Interviewer: The surface this nanobody covers spans helix, strand and loop residues of a Streptomyces peptidoglycan binding-like domain-containing protein, mixing aromatic rings with acidic side chains.

The target is: MNPCDDYAAVETAAGTVWLPVCSGTDTTCELRWEHQGPEHKSPAALALQVSLNQCYNQGLTEDGYFGPVTEAALKRVQAQIGAFVDGVYGPFTRDAMLHAGTWGDERIRYNGPGGT

The starting binder is: QVQLVESGGGLVQPGGSLRLSCAASGFTVDDYYMYWVRQAPGKGPEWLSHMSHDLGFIKYTDSVKGRFTISRDNAKNTLYLQMNSLKPDDTAVYYCVARSSTNYRLFYWGQGTQVTVSS

Folding the sequences together gives this model.
């Protein structure tokens, strides 16, 4: 599975959300801690941190660094939503999570490509 | 007290350009996620562009990509939207919106500035 390297505004039936993507707009990608230092920042990790904060109140610094704190927060959310608790953001966790809306205090479920 | 004041709207012919400004007070523009949103008559709000806080990541909705450019001037604490190749469908009230990186539930709105593109 390709790593997510960016984020995009993705339209759903309930509104537009920020999602991690690869190759411009492909939402089928993964994020994980790569065991590099905080200088390794990513727009994809930023989008995930925003959703973990806005939708699940995780209190992350929104700095674009997928590090041990972001991994721990993701594991807490995965346990809460019934996803596999591995600290890896992928299509299964993506579809089980709520995601932040693009311009307001909205929390919206994305149901995969071709979903709503 | 957070305040956003838009300016630079007006009447313009199709194909023309305008530059909108959003003067911010009560916070610094690089500490907040900044957005441009518009609302055409009889329609819901449409997100156009955003800039993340100090990381400066920039995104555009497809309908304005290549024509509109978001930017900021931290010394003037001001966000801009440069609008080129304007079309009648761009007629709307344009709003500046801000969200803190630390208070994920508060979105502040300006009062809006009217842009009219007459064909």
């Amino acid at each position: 599975m390709n790593p997510c390297d960016d984020y995009a505004a993705v339209e759903t039936a309930a509104g537009t959300v920020w999602l991690p993507v690869c190759s411009g707009t492909d939402t089928t990608c993964e994020l994980r801690w790569e065991h590099q230092g905080p200088e390794h920042k990513s727009p994809a990790a930023l989008a995930l941190q925003v959703s973990l904060n806005q939708c699940y109140n995780q209190g992350l610094t929104e700095d674009g660094y997928f590090g041990p704190v972001t991994e721990a927060a993701l594991k807490r959310v995965q346990a809460q939503i019934g996803a596999f608790v591995d600290g890896v953001y992928g299509p299964f966790t993506r579809d089980a999570m709520l995601h932040a809306g693009t311009w307001g205090d909205e929390r919206i479920r994305y149901n995969g490509p071709g979903g709503t | 007290q957070v305040q956003l004041v838009e300016s630079g709207g007006g009447l313009v012919q199709p194909g023309g350009s305008l530059r909108l400004s959003c003067a911010a007070s009560g916070f610094t523009v690089d500490d907040y996620y900044m957005y441009w949103v518009r609302q055409a008559p009889g329609k819901g709000p449409e997100w156009l562009s955003h800039m993340s806080h100090d990381l400066g990541f920039i995104k555009y909705t497809d309908s304005v990509k290549g024509r509109f450019t978001i930017s900021r001037d931290n010394a003037k604490n001001t966000l801009y939207l440069q609008m080129n190749s304007l079309k009648p469908d761009d007629t709307a009230v344009y709003y500046c919106v801000a969200r803190s990186s630390t208070n994920y539930r508060l979105f502040y709105w300006g009062q809006g500035t009217q842009v009219t593109v007459s064909s």

How should I read the comparisons?

Designer: Every structure and binding outcome here is computed, not measured. Each round is compared with the parent sequence, the best design so far. Replacements are always in the binder, and the residues they touch are the target's.

Interviewer: We begin with Tyr33Asn + Phe57Leu + Arg105Ser. Tyr33 touches Val50 and hydrogen-bonds to Glu62, Phe57 rests against Tyr7, Ser42, Pro43 and Leu46, and Arg105 sits near the target's Arg107. Would this variant beat the start?

Designer: Probably not; it is predicted to fall far short, with no reliable placement. Losing two aromatic rings may outweigh any relief of charge repulsion.

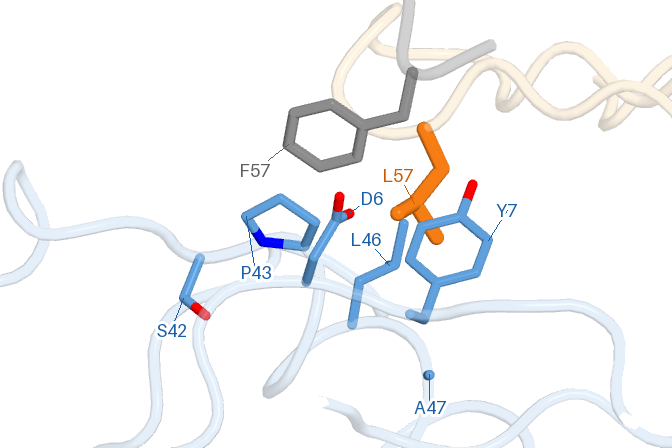
Phe57Leu overlaid on the parent's pose near Tyr7, Pro43 and Leu46, with the old side chain gray, the new orange and target residues blue. In every panel, a dashed line is a polar contact in that particular model; the description keeps to bonds found in a majority of the models.

Interviewer: Next is Tyr35His + His53Lys + Phe107Tyr. Tyr35 touches Thr102 and Trp103, His53 hydrogen-bonds to the Glu62 backbone, and Phe107 covers Trp103, Gly104 and Asp105. True or false: binding strengthens.

Designer: True, predicted binding improves, and this becomes the parent sequence. Tyr107 keeps the ring's contacts and adds hydrogen bonds to Gln54 and the Gly104 backbone, which may help. His35 and Lys53 hydrogen-bond to the backbones of Thr102 and Glu62 respectively, so the credit cannot be separated.

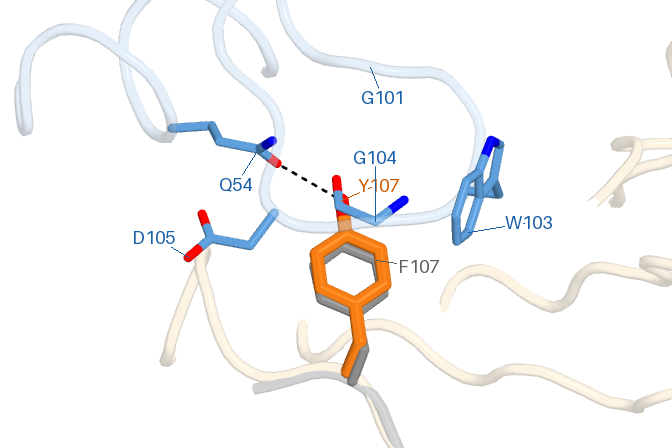
Phe107Tyr beside the target's Gln54, Trp103 and Gly104.

Interviewer: Suppose Ser101Val + Tyr104Phe + Arg105His were present. Ser101 grazes Glu62, Tyr104 meets Asn53, Gln54 and Gly59, and Arg105 now forms a salt bridge with Asp105. A poorer binder?

Designer: Yes, poorer in the prediction. Val101 has no steady partner, Phe104 loses Gln54, and His105 hydrogen-bonds to Asn57 and Asp105, perhaps too little compensation.

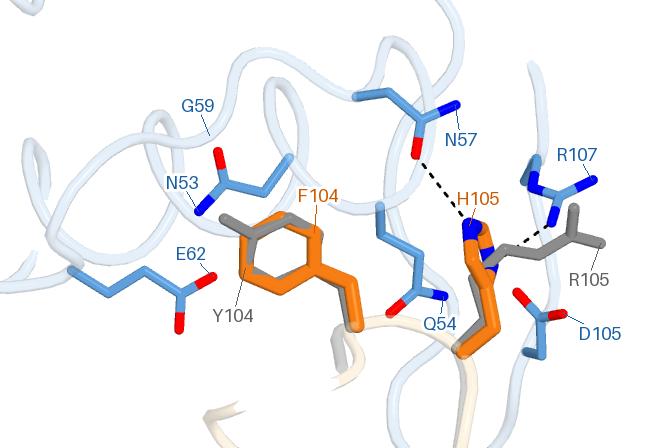
Tyr104Phe + Arg105His near the target's Gln54, Asn57 and Asp105.

Interviewer: Tyr33 holds Val50 and Glu62, His50 hydrogen-bonds to Tyr7 and touches Trp18, and Leu55 brushes Asp63. Does Tyr33Asp + His50Ile + Leu55Gln reduce binding?

Designer: Yes, predicted binding drops sharply, and no dependable pose emerges. Aspartate may repel Glu62, and isoleucine cannot supply histidine's hydrogen bond.

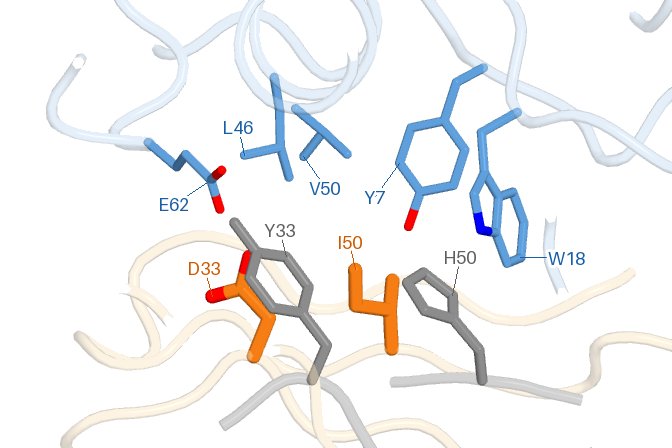
Tyr33Asp + His50Ile with the target's Tyr7, Trp18 and Glu62.

Interviewer: Take Phe57Trp + Lys59Met + Tyr107Val. Phe57 lies against Tyr7 and Pro43, Lys59 pairs with Asp6 and hydrogen-bonds to the Tyr7 backbone, and Tyr107 covers the Trp103 loop. Will it bind worse?

Designer: Yes, worse, as modelled. Trp57 reaches additional residues and Met59 lies along Tyr7 to Ala9, but the salt bridge goes and Val107 loses the loop. The extra packing apparently cannot repay that.

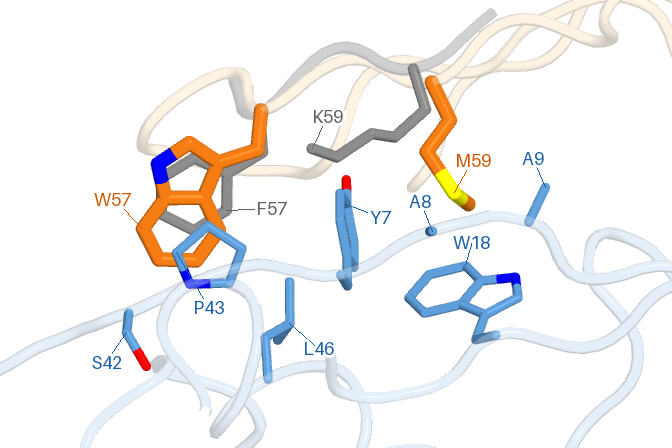
Phe57Trp + Lys59Met against the target's Tyr7, Trp18 and Pro43.

Interviewer: Now Tyr33Leu + Ser52His + Tyr107Ser. Tyr33 engages Val50 and Glu62, Ser52 skims Tyr7 and Leu46, and Tyr107 bridges Gln54 and the loop. Is this predicted to be better?

Designer: No, far worse. His52 reaches Leu46 and the Glu62 backbone, but Leu33 and Ser107 make no lasting contact, suggesting that both sites need a ring's reach.

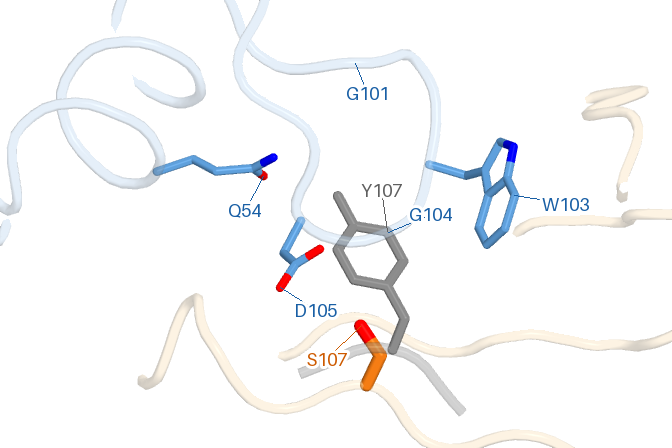
Tyr107Ser beside the target's Gln54 and Trp103.

Interviewer: Phe57Tyr + Tyr104Phe + Tyr107Asn alters the rings touching Pro43, Asn53 and Trp103, respectively. If built, would it beat the parent sequence?

Designer: Probably not; it is computed to be much weaker. The pose is uncertain, so blaming the lost ring at 107 or the added hydroxyl at 57 is conjecture.

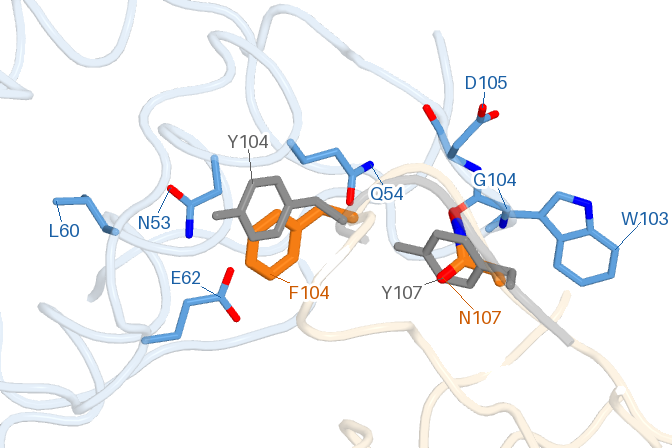
Tyr104Phe + Tyr107Asn near the target's Asn53, Gln54 and Trp103.

Interviewer: Consider Ile58Thr + Tyr104Ser + Tyr107Trp. Ile58 has no steady partner, Tyr104 meets Asn53, Gln54 and Gly59, and Tyr107 hydrogen-bonds to Gln54 and Gly104. True or false: binding strengthens.

Designer: True, by prediction, and this is the new parent sequence. Trp107 lies on Trp103 and Gly104, Ser104 touches Gln54, and Thr58 stays out of contact. The broad indole may suit the loop, though the contacts hardly explain the gain: Tyr107's hydrogen bonds and Arg105's salt bridge disappear.

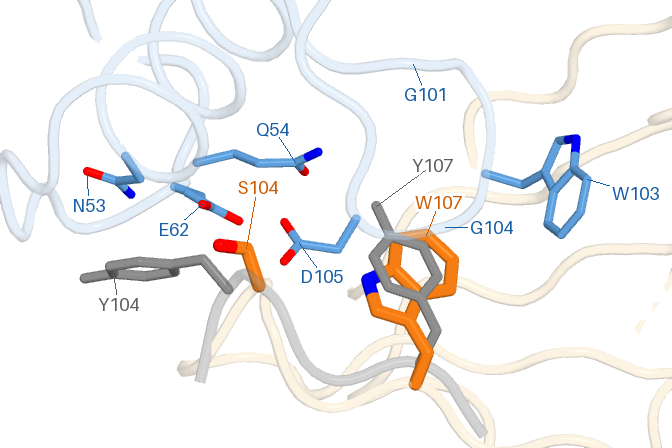
Tyr107Trp + Tyr104Ser with the target's Gln54, Trp103 and Gly104.

Interviewer: Suppose we add Asp30Glu + Asp54Asn + Ser101Gly. Neither aspartate has a stable contact, and Ser101 only grazes Glu62. Would the binder be poorer?

Designer: No, it is predicted better and becomes the parent sequence. The new residues add no contacts, while His50 regains packing against Tyr7 and Lys53 loses its backbone hydrogen bond. Removing a negative charge near an acidic surface might help, but the cause is unclear.

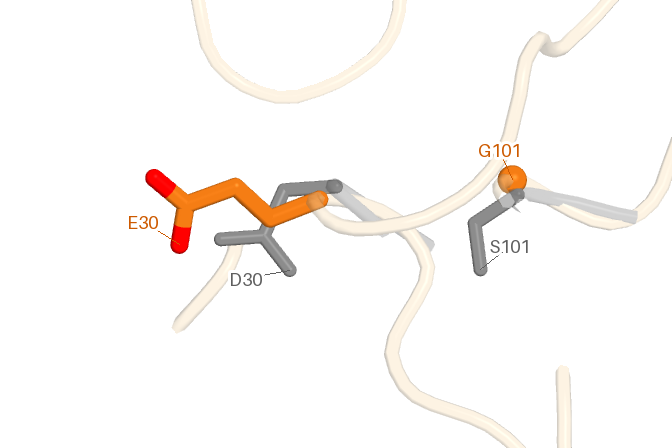
Ser101Gly + Asp30Glu, with no target residue near enough to draw.

Interviewer: Lys53 leans on Glu62, Phe57 sits among Tyr7, Ser42, Pro43 and Leu46, and Arg99 forms a salt bridge with Glu62. Does Lys53Tyr + Phe57Ile + Arg99Thr reduce binding?

Designer: Yes, greatly, in the model. Ile57 keeps only Tyr7 and Pro43, Tyr53 scarcely reaches Glu62, and Thr99 loses it. Arg105 pairs with Glu62 instead, seemingly not enough to replace two positive charges and a ring.

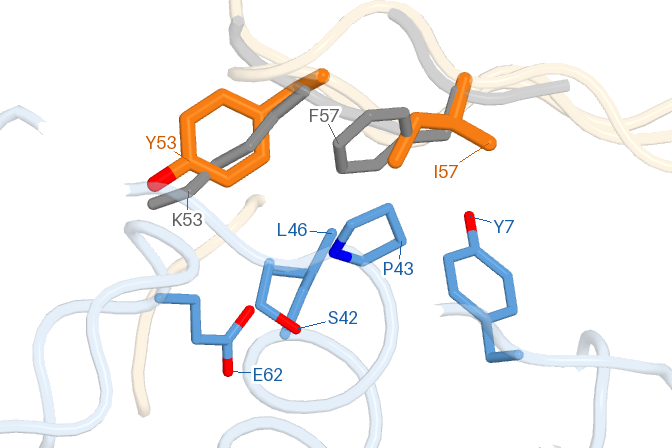
Phe57Ile + Lys53Tyr near the target's Tyr7, Pro43 and Glu62.

Interviewer: His35 and Trp107 now both touch Trp103, and Ser104 touches Gln54. Is His35Tyr + Ser104Tyr + Trp107Tyr going to bind worse?

Designer: Yes, far worse by prediction, without a trustworthy pose. Each tyrosine appears in an earlier parent, so their effects probably depend on their neighbors.

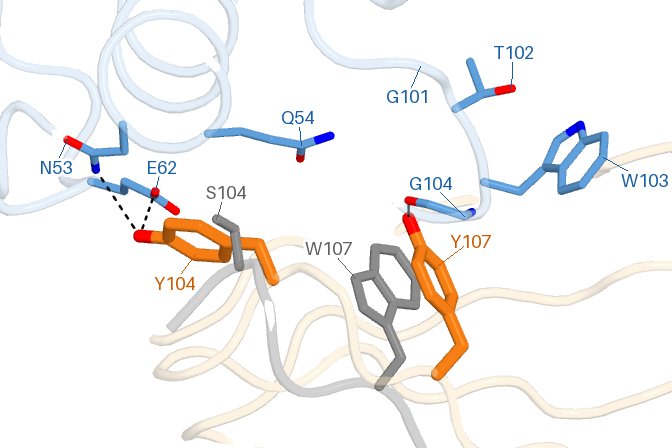
Ser104Tyr + Trp107Tyr beside the target's Gln54 and Trp103.

Interviewer: Leu55 now touches Lys41, Phe57 covers Pro43 and its neighbors, and Arg99 pairs with Glu62. Is Leu55Tyr + Phe57Tyr + Arg99Trp predicted to be better?

Designer: No, much worse, and it cannot be placed with confidence. Tryptophan cannot form the salt bridge, and the larger side chains may crowd the interface.

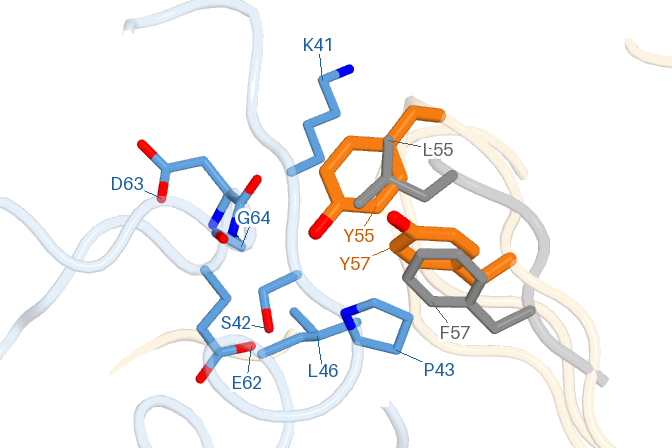
Phe57Tyr + Leu55Tyr near the target's Lys41, Pro43 and Asp63.

Interviewer: His35Tyr + Ser104Tyr + Trp107Phe restores starting residues where the parent sequence touches Trp103, Gln54 and Gly104. Would it come out ahead?

Designer: Probably not; it is expected to fall far behind. All three rings make contact, but Arg99 trades its Glu62 salt bridge for a hydrogen bond to Gln54, and Tyr33 loses Val50. Those indirect losses may be the cost.

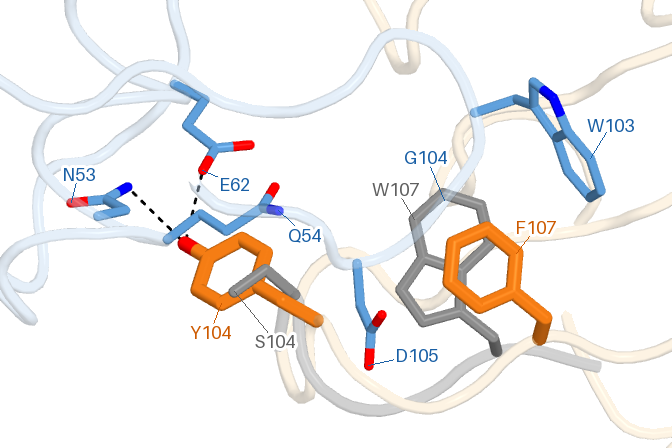
Ser104Tyr + Trp107Phe with the target's Gln54, Glu62 and Trp103.

Interviewer: His35Glu + Ser104Asn + Trp107His changes those same partners of Trp103 and Gln54. True or false: binding strengthens.

Designer: False; predicted binding is far weaker, with no settled pose. A charge and a smaller, polar ring plausibly make poor surroundings for the target's Trp103.

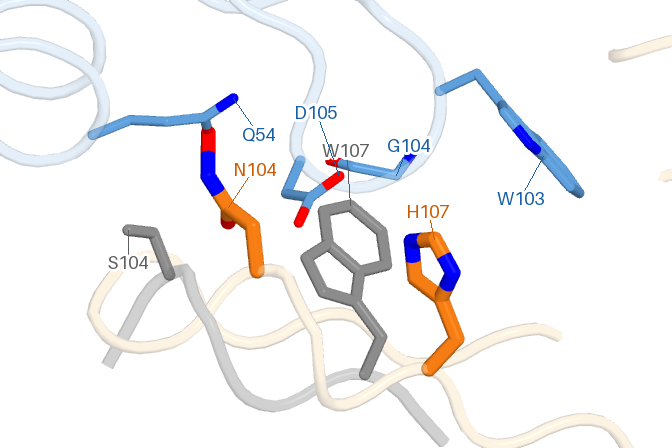
Trp107His + Ser104Asn near the target's Gln54 and Trp103.

Interviewer: Suppose Phe57Val + Ser104Asp + Trp107Tyr were present, replacing the residues on the Pro43 patch, Gln54 and Trp103. A poorer binder?

Designer: Yes, much poorer, as computed. Tyr107 hydrogen-bonds to the Gly104 backbone again, but Val57 misses Ser42 and Leu46, and Asp104 holds nothing steadily. Valine is probably too small for its patch.

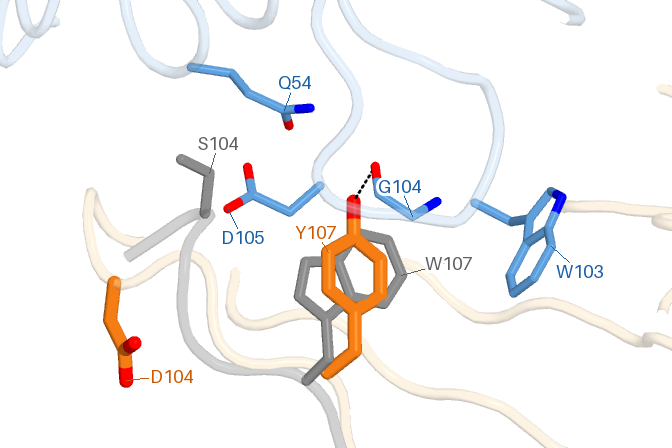
Trp107Tyr + Ser104Asp beside the target's Gln54, Gly104 and Asp105.

Interviewer: Ser52 skims Tyr7 and Leu46, Ser104 meets Gln54, and Arg105 just brushes Asp105. Does Ser52Phe + Ser104Tyr + Arg105Lys reduce binding?

Designer: Yes, the predicted loss is large. Phe52 touches Leu46, and Tyr104 hydrogen-bonds to Asn57, which Lys105 grazes. However, Tyr33 and Lys53 lose packing against Glu62, and His35 leaves Trp103, so the added bulk may displace existing contacts.

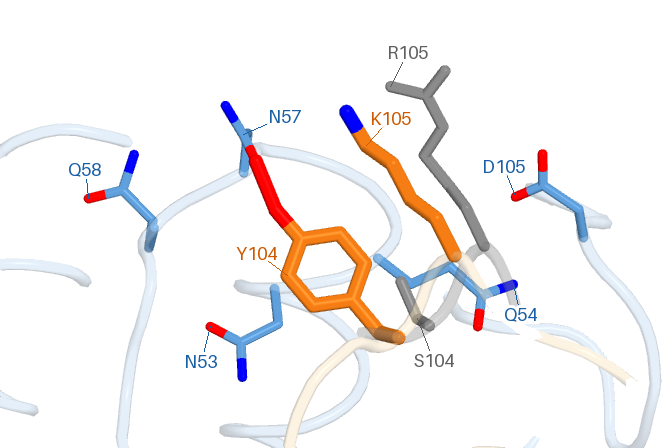
Ser104Tyr + Arg105Lys near the target's Asn53, Gln54 and Asn57.

Interviewer: Tyr33 holds Val50 and Glu62, while His35 and Trp107 meet Trp103. Will Tyr33Asn + His35Tyr + Trp107Leu bind worse?

Designer: Yes, far worse in the prediction, which finds no convincing arrangement. Removing rings from two separate patches is a likely reason.

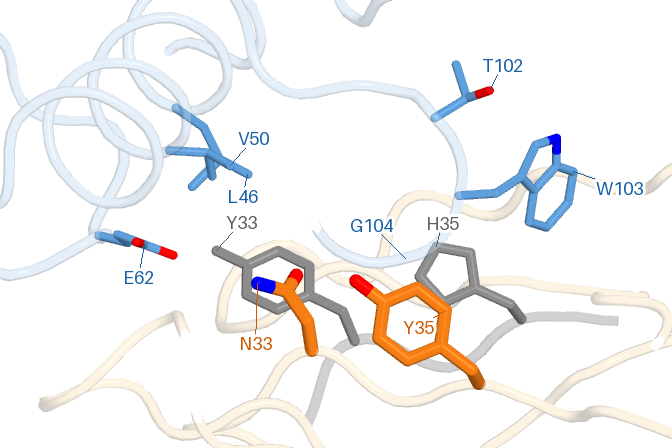
Tyr33Asn + His35Tyr with the target's Val50, Glu62 and Trp103.

Interviewer: His35 touches Trp103, His50 engages Tyr7 and Trp18, and Ser104 meets Gln54. Is His35Asn + His50Met + Ser104Asn the better predicted binder?

Designer: No, it is predicted far worse, and its pose is unresolved. The histidines may matter because they offer flat, polar rings to aromatic partners.

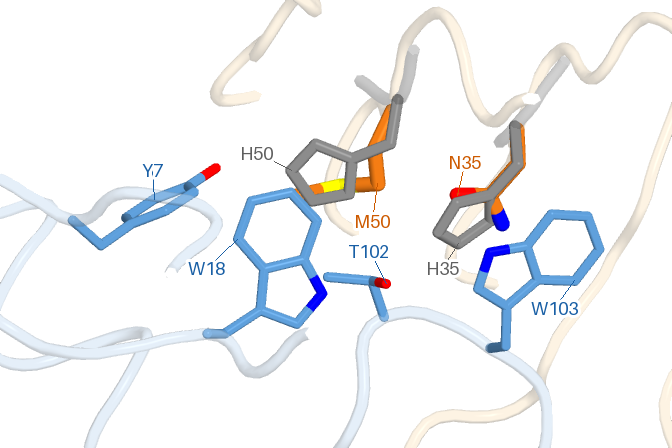
His50Met + His35Asn near the target's Tyr7, Trp18 and Trp103.

Interviewer: His35 rests on Trp103, Phe57 on the Pro43 patch, and Lys59 pairs with Asp6. If built, would His35Phe + Phe57Ser + Lys59Leu beat the parent sequence?

Designer: Probably not; it is modelled as far weaker, with no reliable placement. Giving up both the ring at 57 and the salt bridge probably loosens that side of the interface.

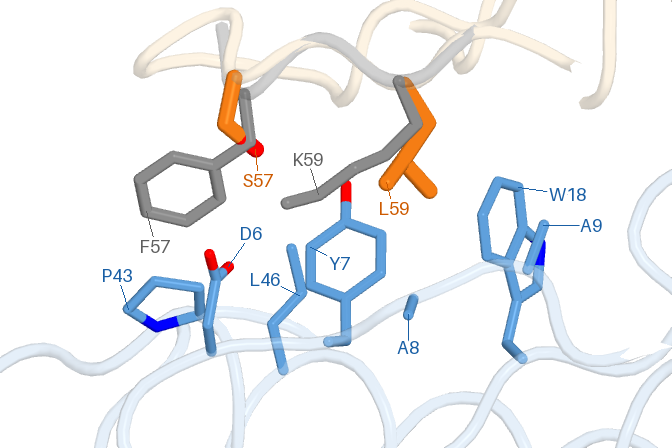
Lys59Leu + Phe57Ser overlaid on the parent's pose near the target's Asp6, Tyr7 and Pro43.

Interviewer: Which design is best overall?

Designer: The one from round nine, predicted to bind far better than the start, with a confidently modelled interface. It carries Asp30Glu + Tyr35His + His53Lys + Asp54Asn + Ile58Thr + Ser101Gly + Tyr104Ser + Phe107Trp.

Its sequence is: QVQLVESGGGLVQPGGSLRLSCAASGFTVEDYYMHWVRQAPGKGPEWLSHMSKNLGFTKYTDSVKGRFTISRDNAKNTLYLQMNSLKPDDTAVYYCVARSGTNSRLWYWGQGTQVTVSS

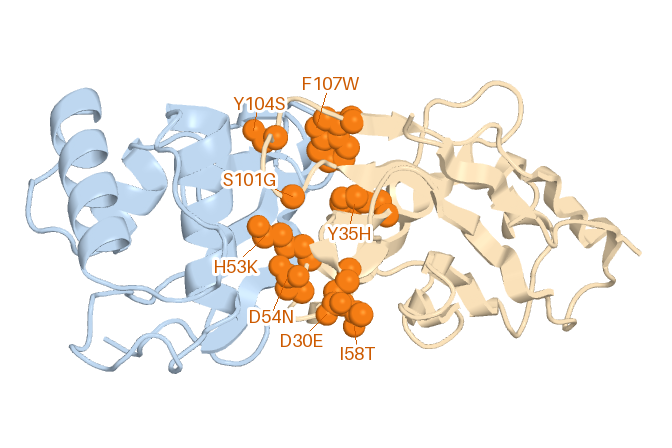
The final complex, with the target pale blue, the binder pale orange and side chains that differ from the start as orange spheres.

Interviewer: What does this target want from a binder?

Designer: No replacement appears alone, so individual preferences are inferences. The predictions favor surrounding the target's Trp103 with His35, a large aromatic at 107, and the framework's Val37, Pro45, Trp47 and Trp109. They favor keeping Tyr33 on Val50 and Glu62, His50 on Tyr7 and Trp18, and Phe57 on Tyr7, Ser42, Pro43 and Leu46. Positive side chains suit the acidic sites, with Lys59 at Asp6 and Arg99 and Lys53 at Glu62. Alongside Trp107, a small serine is favored at binder position 104.

They disfavor removing the rings at 33, 57 or 107, giving up the salt bridges from 59 and 99, and adding bulk that gains new contacts at the expense of these central ones.